Designing a minibinder for a basic patch on a Bacteroides DUF4248 protein

A surface crowded with lysine and arginine poses a chemical problem: each side chain ends in a positive charge but reaches it through a greasy stem, so a binder can offer it an acid, a hydrogen bond or a nonpolar face. The target here, a DUF4248 domain-containing protein from an unclassified Bacteroides, presented such a site. All structures were modeled, so every effect on binding is a prediction and not a measurement.

Target sequence: MHQTLTPRSYGVKELASIYFPNIAPASASIRLKRWIRTTPALLTALAETNYRLSSRILTPRQVEIICTEFGQP

Starting 93-residue binder: MSREEIAVFVVRIRAFLRSQKGKSEDEKFELMEKAADILLRRGLDEDDIEAIFDAVMDEEAGDELFERYLSKSPSDYRPYYELAESVIREVAQ

Backbone model:
């Protein structure tokens, strides 16, 4: 479910804060990257978009991929 | 923080994570989250903390920073070294 997100580019810290609003943005960024790194299907899908763990900005496509995986438990 | 100051944190944190034999990648990310939280409590700026951990996660960038900046241009980075070691000690508890 992507009910709170608009289709656009997001900063990694910005998007992570939406998923983890109760922790500091820098820590949320690390946690989001942890989820990506430990979810093989997601990591593979993002690799097709030239995603890197050091990325600070996500394209709308990358955001869509992440939200599809994490917005549907 | 300057590039050299960031490099001190990156090098020390990477060395610590590499020393954590037997820990999963997930457990090592948890250590990074703890370290980031400690740095926030110590008053570091969030943008600097993000830069540190982005470089920690990019293994080639971290090693290159150490070789290029710390080796070639020694400076008075001892307070940053001591801060990094203090953070690592707290994380390791």
């Amino acid at each position: 479910m992507h009910q709170t997100l608009t289709p656009r580019s997001y900063g990694v810290k910005e998007l992570a804060s939406i998923y983890f609003p109760n922790i500091a943005p820098a820590s949320a960024s690390i946690r989001l990257k942890r989820w990506i790194r430990t979810t093989p299907a997601l990591l593979t899908a993002l690799a097709e978009t030239n995603y890197r763990l050091s990325s600070r900005i996500l394209t709308p496509r990358q955001v869509e991929i992440i939200c599809t995986e994490f917005g549907q438990p | 923080m300057s590039r050299e100051e960031i490099a001190v944190f990156v090098v020390r944190i990477r060395a610590f994570l590499r020393s954590q034999k037997g820990k999963s990648e997930d457990e090592k990310f948890e250590l990074m989250e703890k370290a980031a939280d400690i740095l926030l409590r110590r008053g570091l700026d969030e943008d600097d903390i993000e830069a540190i951990f982005d470089a920690v996660m990019d293994e080639e960038a971290g090693d290159e920073l150490f070789e290029r900046y710390l080796s070639k241009s020694p400076s008075d980075y001892r307070p940053y070294y001591e801060l990094a070691e203090s953070v690592i000690r707290e994380v390791a508890q």

The binder met the site mainly through helices 2 and 3. Its acidic residues faced target K13, R31, K33, R34, R37 and R52, while its F29, I49, F53 and M57 supplied nonpolar contact. Each trial edited the baseline, the best design up to that point. Edits always refer to the binder.

In trial 1, the sequence containing D26S + F29I + E50Q was predicted to bind more loosely. D26 and E50 had formed salt bridges with target R34 and K13, and F29 had lain against target R34 and R37. The variant could not be placed reliably, perhaps because charge pairing and an aromatic face were removed together.

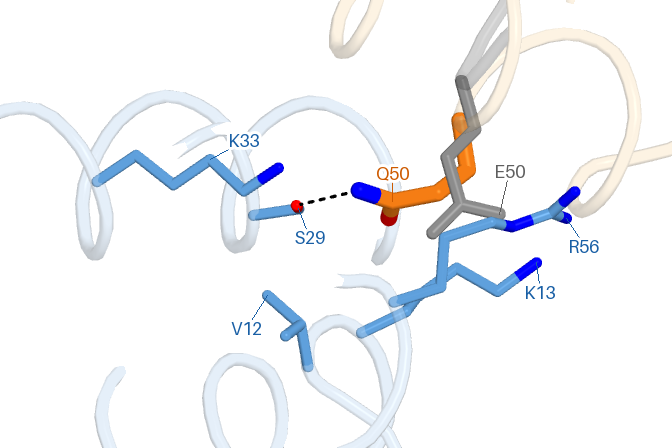
E50Q near target K13, S29 and R56, with the old side chain gray, the new one orange and target residues blue. Each close-up shows one of several predicted models, with close polar atoms joined by dashes; only those that persist from model to model count as bonds in the text.

In trial 2, predicted affinity after A36S + M57I improved. On helix 2, A36 had only grazed target S27 and I30, whereas serine hydrogen-bonded to S27. On helix 3, I57 kept methionine's contacts with target K33 and L53 but lost I30, and binder D58 gained contact with L53. The new hydrogen bond was a plausible, though untested, cause. This became the baseline.

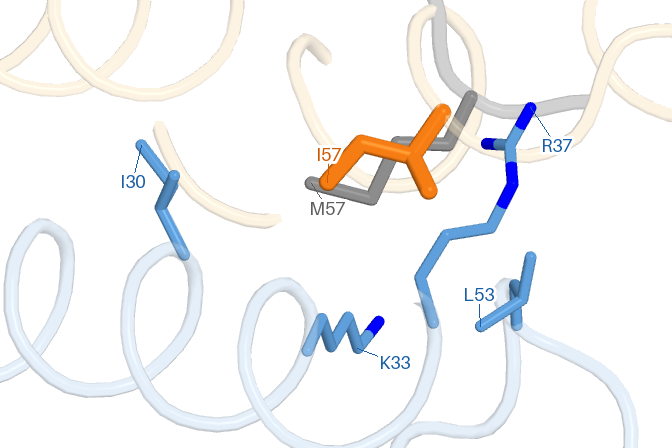
M57I beside target I30, K33 and L53.

According to the prediction for trial 3, the E33L + E46Y variant bound far worse than the baseline. E33 had paired with target R31, and E46 had touched target P25 and hydrogen-bonded to the backbone of A26. No dependable complex emerged. Leucine could not replace the charge, and tyrosine may have fitted poorly against that backbone.

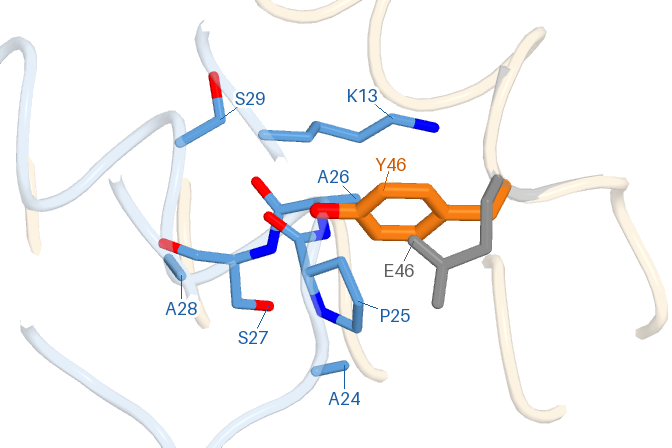
E46Y overlaid on the earlier pose, near target P25 and A26.

In trial 4, the sequence containing E50F + D54N + I88L was predicted to bind much more tightly. E50 had bridged to target K13 and R56; phenylalanine lay against both and also reached S29, probably using their stems as a seat for its ring. N54 traded aspartate's salt bridge with target K33 for a hydrogen bond and added one to the backbone of target S54. Position 88, on helix 5, made no lasting contact. Binder F29 and E33 lost touch with target I30, and D58 lost its bridge to target R52. All three edits were carried forward.

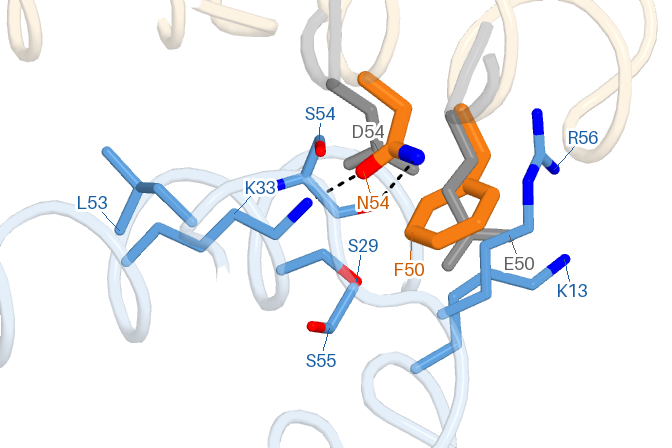
E50F and D54N among target K13, K33, S54 and R56.

In trial 5, modeled affinity after E33D + E46K + F50R fell sharply, and the binder's position became uncertain. Aspartate shortened the reach toward target R31, lysine replaced the acid at the backbone of target A26, and arginine put a positive charge beside target K13 and R56. Repulsion was a likely contributor. The baseline stood.

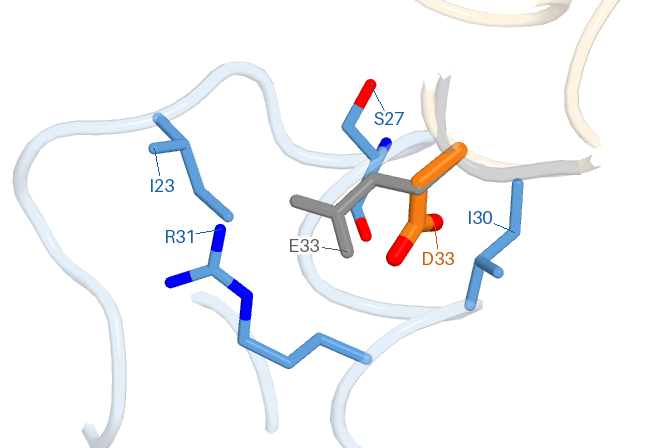
E33D overlaid on the earlier pose, near target S27 and R31.

The prediction for trial 6 had the E46D + D47E + F50L variant binding far worse than the baseline, with no trustworthy arrangement. Every charge was preserved, but the acids serving the target A26 backbone and K13 changed length, and the ring at 50 was gone. This suggested that shape mattered as well as charge.

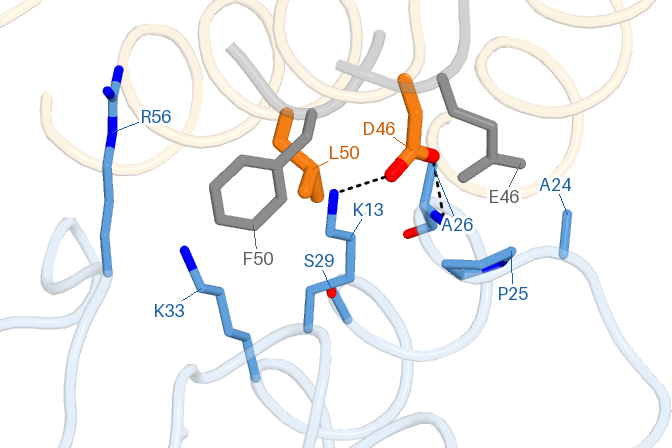
E46D and F50L near target K13, A26 and R56.

In trial 7, the sequence containing D26P + D47P + I57Y was expected to bind much more loosely. Salt bridges to target R34 and K13 were removed, and a large ring replaced the isoleucine beside target K33, L53 and S54. The prolines may also have strained helices 2 and 3, but the model was too uncertain to tell.

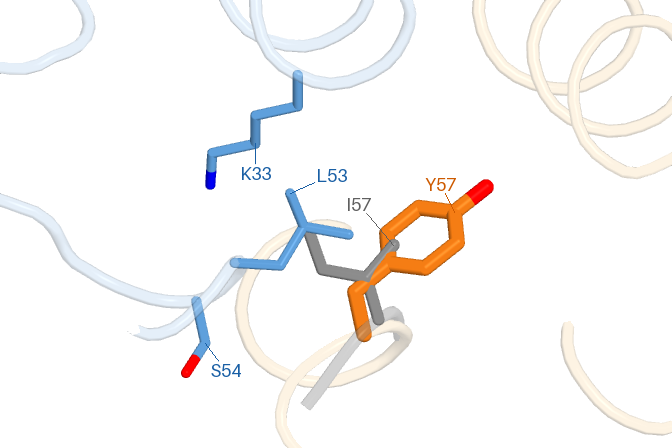
I57Y overlaid on the earlier pose, beside target K33, L53 and S54.

In trial 8, computed affinity after D26S + L40I + N54F was greatly reduced, leaving no credible docking. L40 had merely brushed target A24. The likelier costs were D26's bridge to target R34 and N54's hydrogen bonds to target K33 and S54, which phenylalanine could not make.

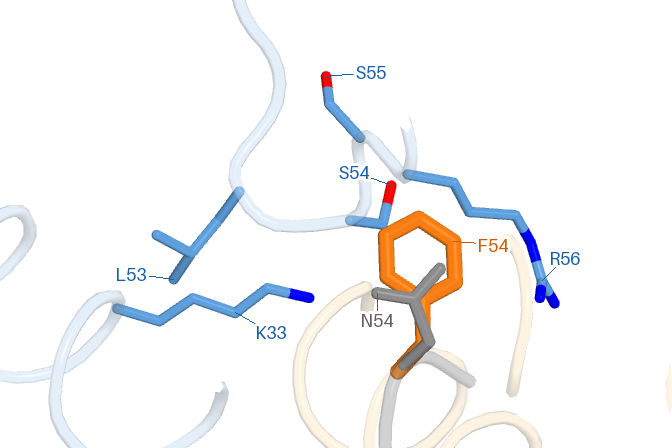
N54F overlaid on the earlier pose, near target K33 and S54.

According to the prediction for trial 9, the L40S + A51D + I57T variant bound better than the baseline. S40, like leucine, only skimmed target A24. A51 had hardly reached target R56, but aspartate formed a salt bridge with it. T57 gave up contact with target S54, kept L53 and hydrogen-bonded to K33, so its methyl and hydroxyl seemed suited to this mixed spot. Binder E25 and E33 also gained contact with target R37 and S27, respectively. The set became the baseline, with no edit individually credited.

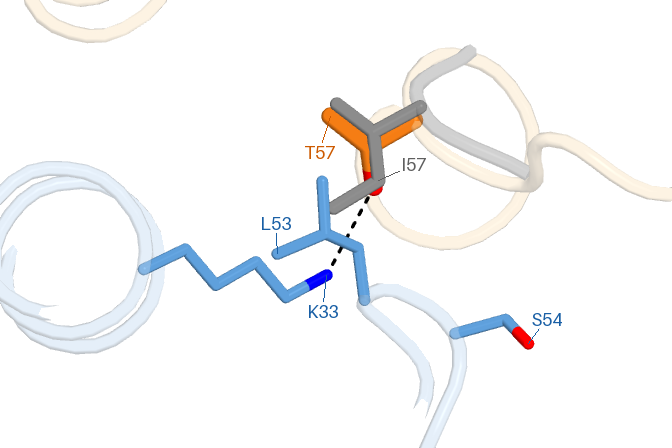
I57T beside target K33, L53 and S54.

In trial 10, the sequence containing D26Q + S36R + N54D was predicted to bind far more loosely and found no settled position. Glutamine removed the charge facing target R34, and arginine replaced the small hydroxyl bonded to target S27 with a bulky cation. Aspartate at 54 had been accommodated in earlier baselines, so it seemed the least likely cause alone.

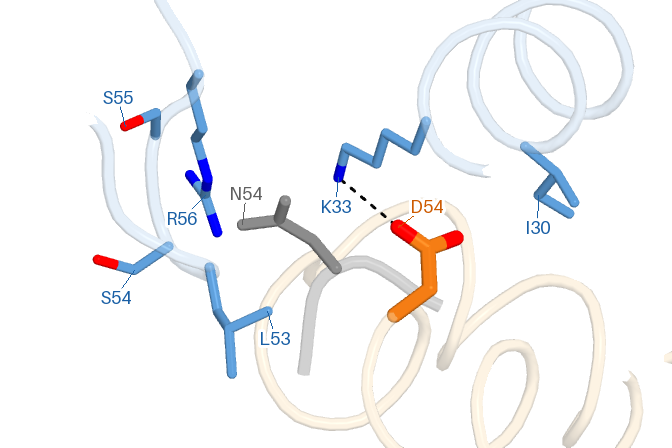
N54D near target K33 and S54.

In trial 11, predicted affinity after F29I + E30Q dropped steeply. F29 had rested against target K33, R34 and R37, and E30 had bridged to R34. The resulting complex was unreliable. Both edits took something from R34, which suggested that this arginine benefited from a ring, an acid or both.

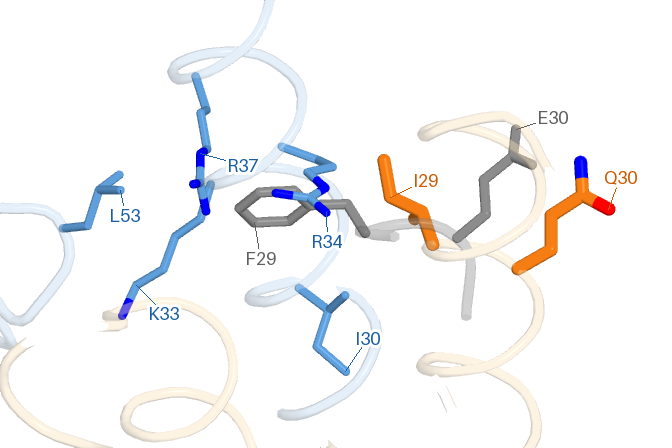
F29I and E30Q facing target K33, R34 and R37.

The prediction for trial 12 had the F50E + R68K variant binding worse than the baseline. Glutamate restored a salt bridge with target K13 but lost the ring's contacts with S29 and R56. Binder N54 lost its hydrogen bond to the target S54 backbone, T57 lost its bond to target K33, and D37's bond to target S27 shifted to a backbone one. Position 68, on helix 4, stayed clear of the target, so the loss probably came from position 50.

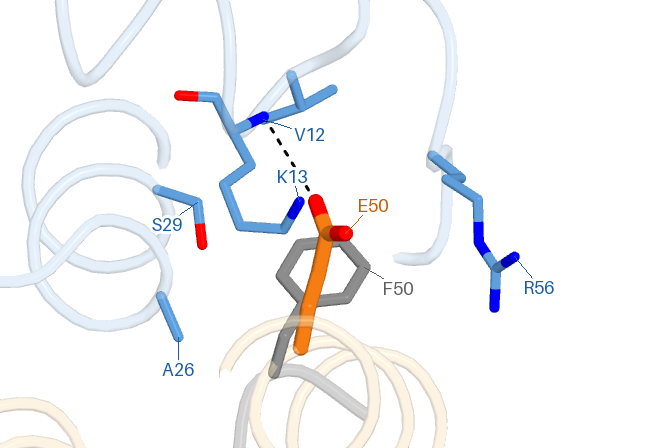
F50E among target K13, S29 and R56.

In trial 13, the sequence containing F29K + F50P + N54S was expected to bind much more loosely, and its placement was doubtful. Lysine faced the positive target K33, R34 and R37, proline replaced the other ring midway along helix 3, and serine was possibly too short for asparagine's hydrogen bonds. Any of these could have contributed.

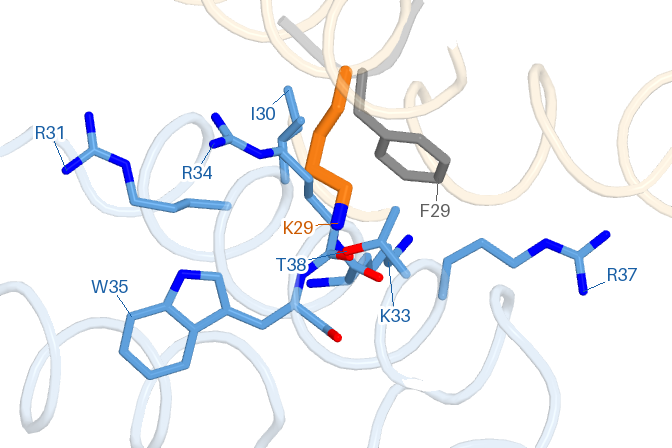
F29K overlaid on the earlier pose, near target K33, R34 and R37.

In trial 14, modeled affinity after E33Y + F50T + F53Y was greatly reduced. The acid facing target R31 was lost, threonine offered target K13 and R56 little surface, and a hydroxyl joined the ring that had touched target I30. Without a convincing complex, these effects could not be separated.

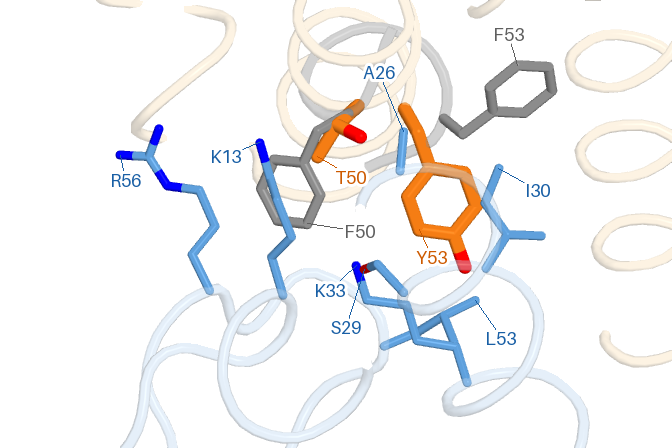
F50T and F53Y near target K13, I30 and R56.

According to the prediction for trial 15, the D26N + F50Y + D58P variant bound worse than the baseline. Y50 retained phenylalanine's contacts. N26 still touched target R34 but lost the salt bridge and the contact with target T38. In the loop after helix 3, P58 kept target S54 and added L53, while binder E60 gained a hydrogen bond to S54 and E59 lost its bridge to target R37. Weaker charge pairing was a plausible explanation.

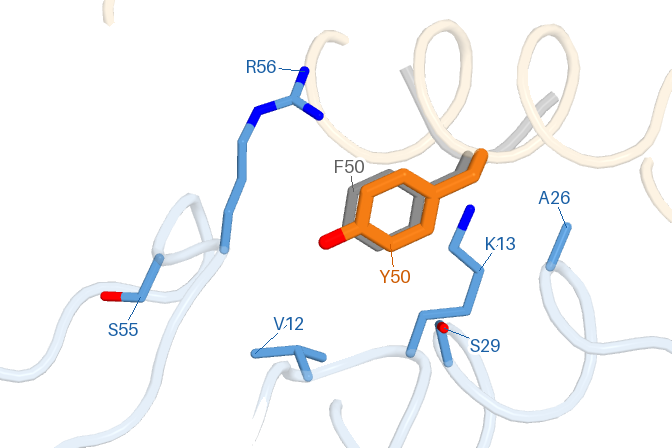
F50Y among target K13, S29 and R56.

In trial 16, the sequence containing D26Q + E33W + F50N was predicted to bind far more loosely. The acids facing target R34 and R31 were removed, along with the ring at 50. No well-defined complex formed in the model, so tryptophan's broad face apparently did not compensate.

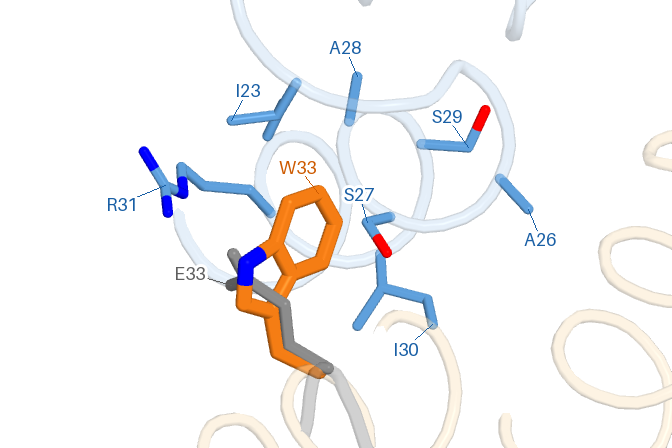
E33W overlaid on the earlier pose, near target S27, I30 and R31.

In trial 17, computed affinity after F29T + E30Q + E46Q fell sharply, with the binder's placement unresolved. Target R34 again lost its neighboring ring and an acid. Glutamine could in principle still bond to the backbone of target A26, though probably less strongly than glutamate.

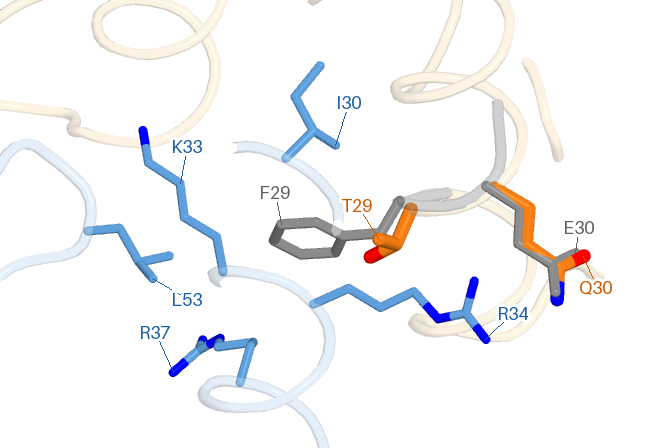
F29T and E30Q overlaid on the earlier pose, facing target K33, R34 and R37.

The best design was that of trial 9, carrying A36S + L40S + E50F + A51D + D54N + M57T + I88L relative to the start. It was predicted to bind far better than the starting binder, with a confidently modeled interface.

Final sequence: MSREEIAVFVVRIRAFLRSQKGKSEDEKFELMEKASDILSRRGLDEDDIFDIFNAVTDEEAGDELFERYLSKSPSDYRPYYELAESVLREVAQ

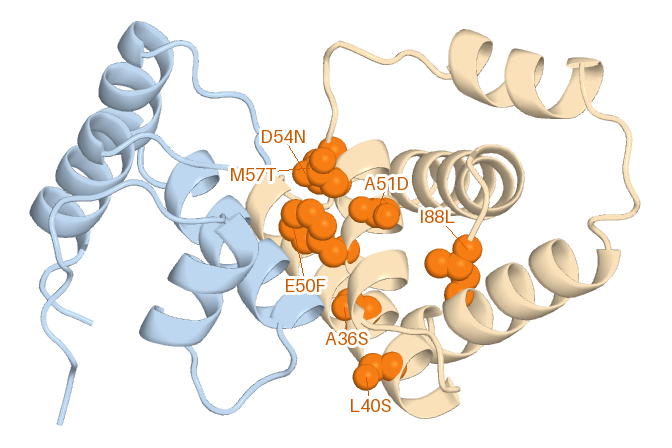
The final complex, with the target pale blue, the binder pale orange and side chains that differ from the start as orange spheres.

The predictions favored a broadly acidic binder, with E25 and E59 at target R37, D26 and E30 at R34, E33 at R31, D47 at K13, D51 at R56 and E60 at R52. They also favored aromatic rings against the basic side chains: binder F29 at target K33, R34 and R37, and binder F50 at target K13 and R56, where a ring appeared preferable to an acid. Nonpolar M32 and F53 covered target I30, and I49 met target A26. Hydrogen bonds completed the fit, from binder S36 and D37 to target S27, E46 to the A26 backbone, N54 to K33 and the S54 backbone, and T57 to K33.

Because edits came in groups, these preferences remained inferences. The predictions argued against adding positive charge to the binding face, putting proline in the contact helices, replacing the rings at 29 and 50 with nonaromatic side chains, crowding the small polar positions, and neutralizing or shortening the acids at 26, 30, 33 and 46.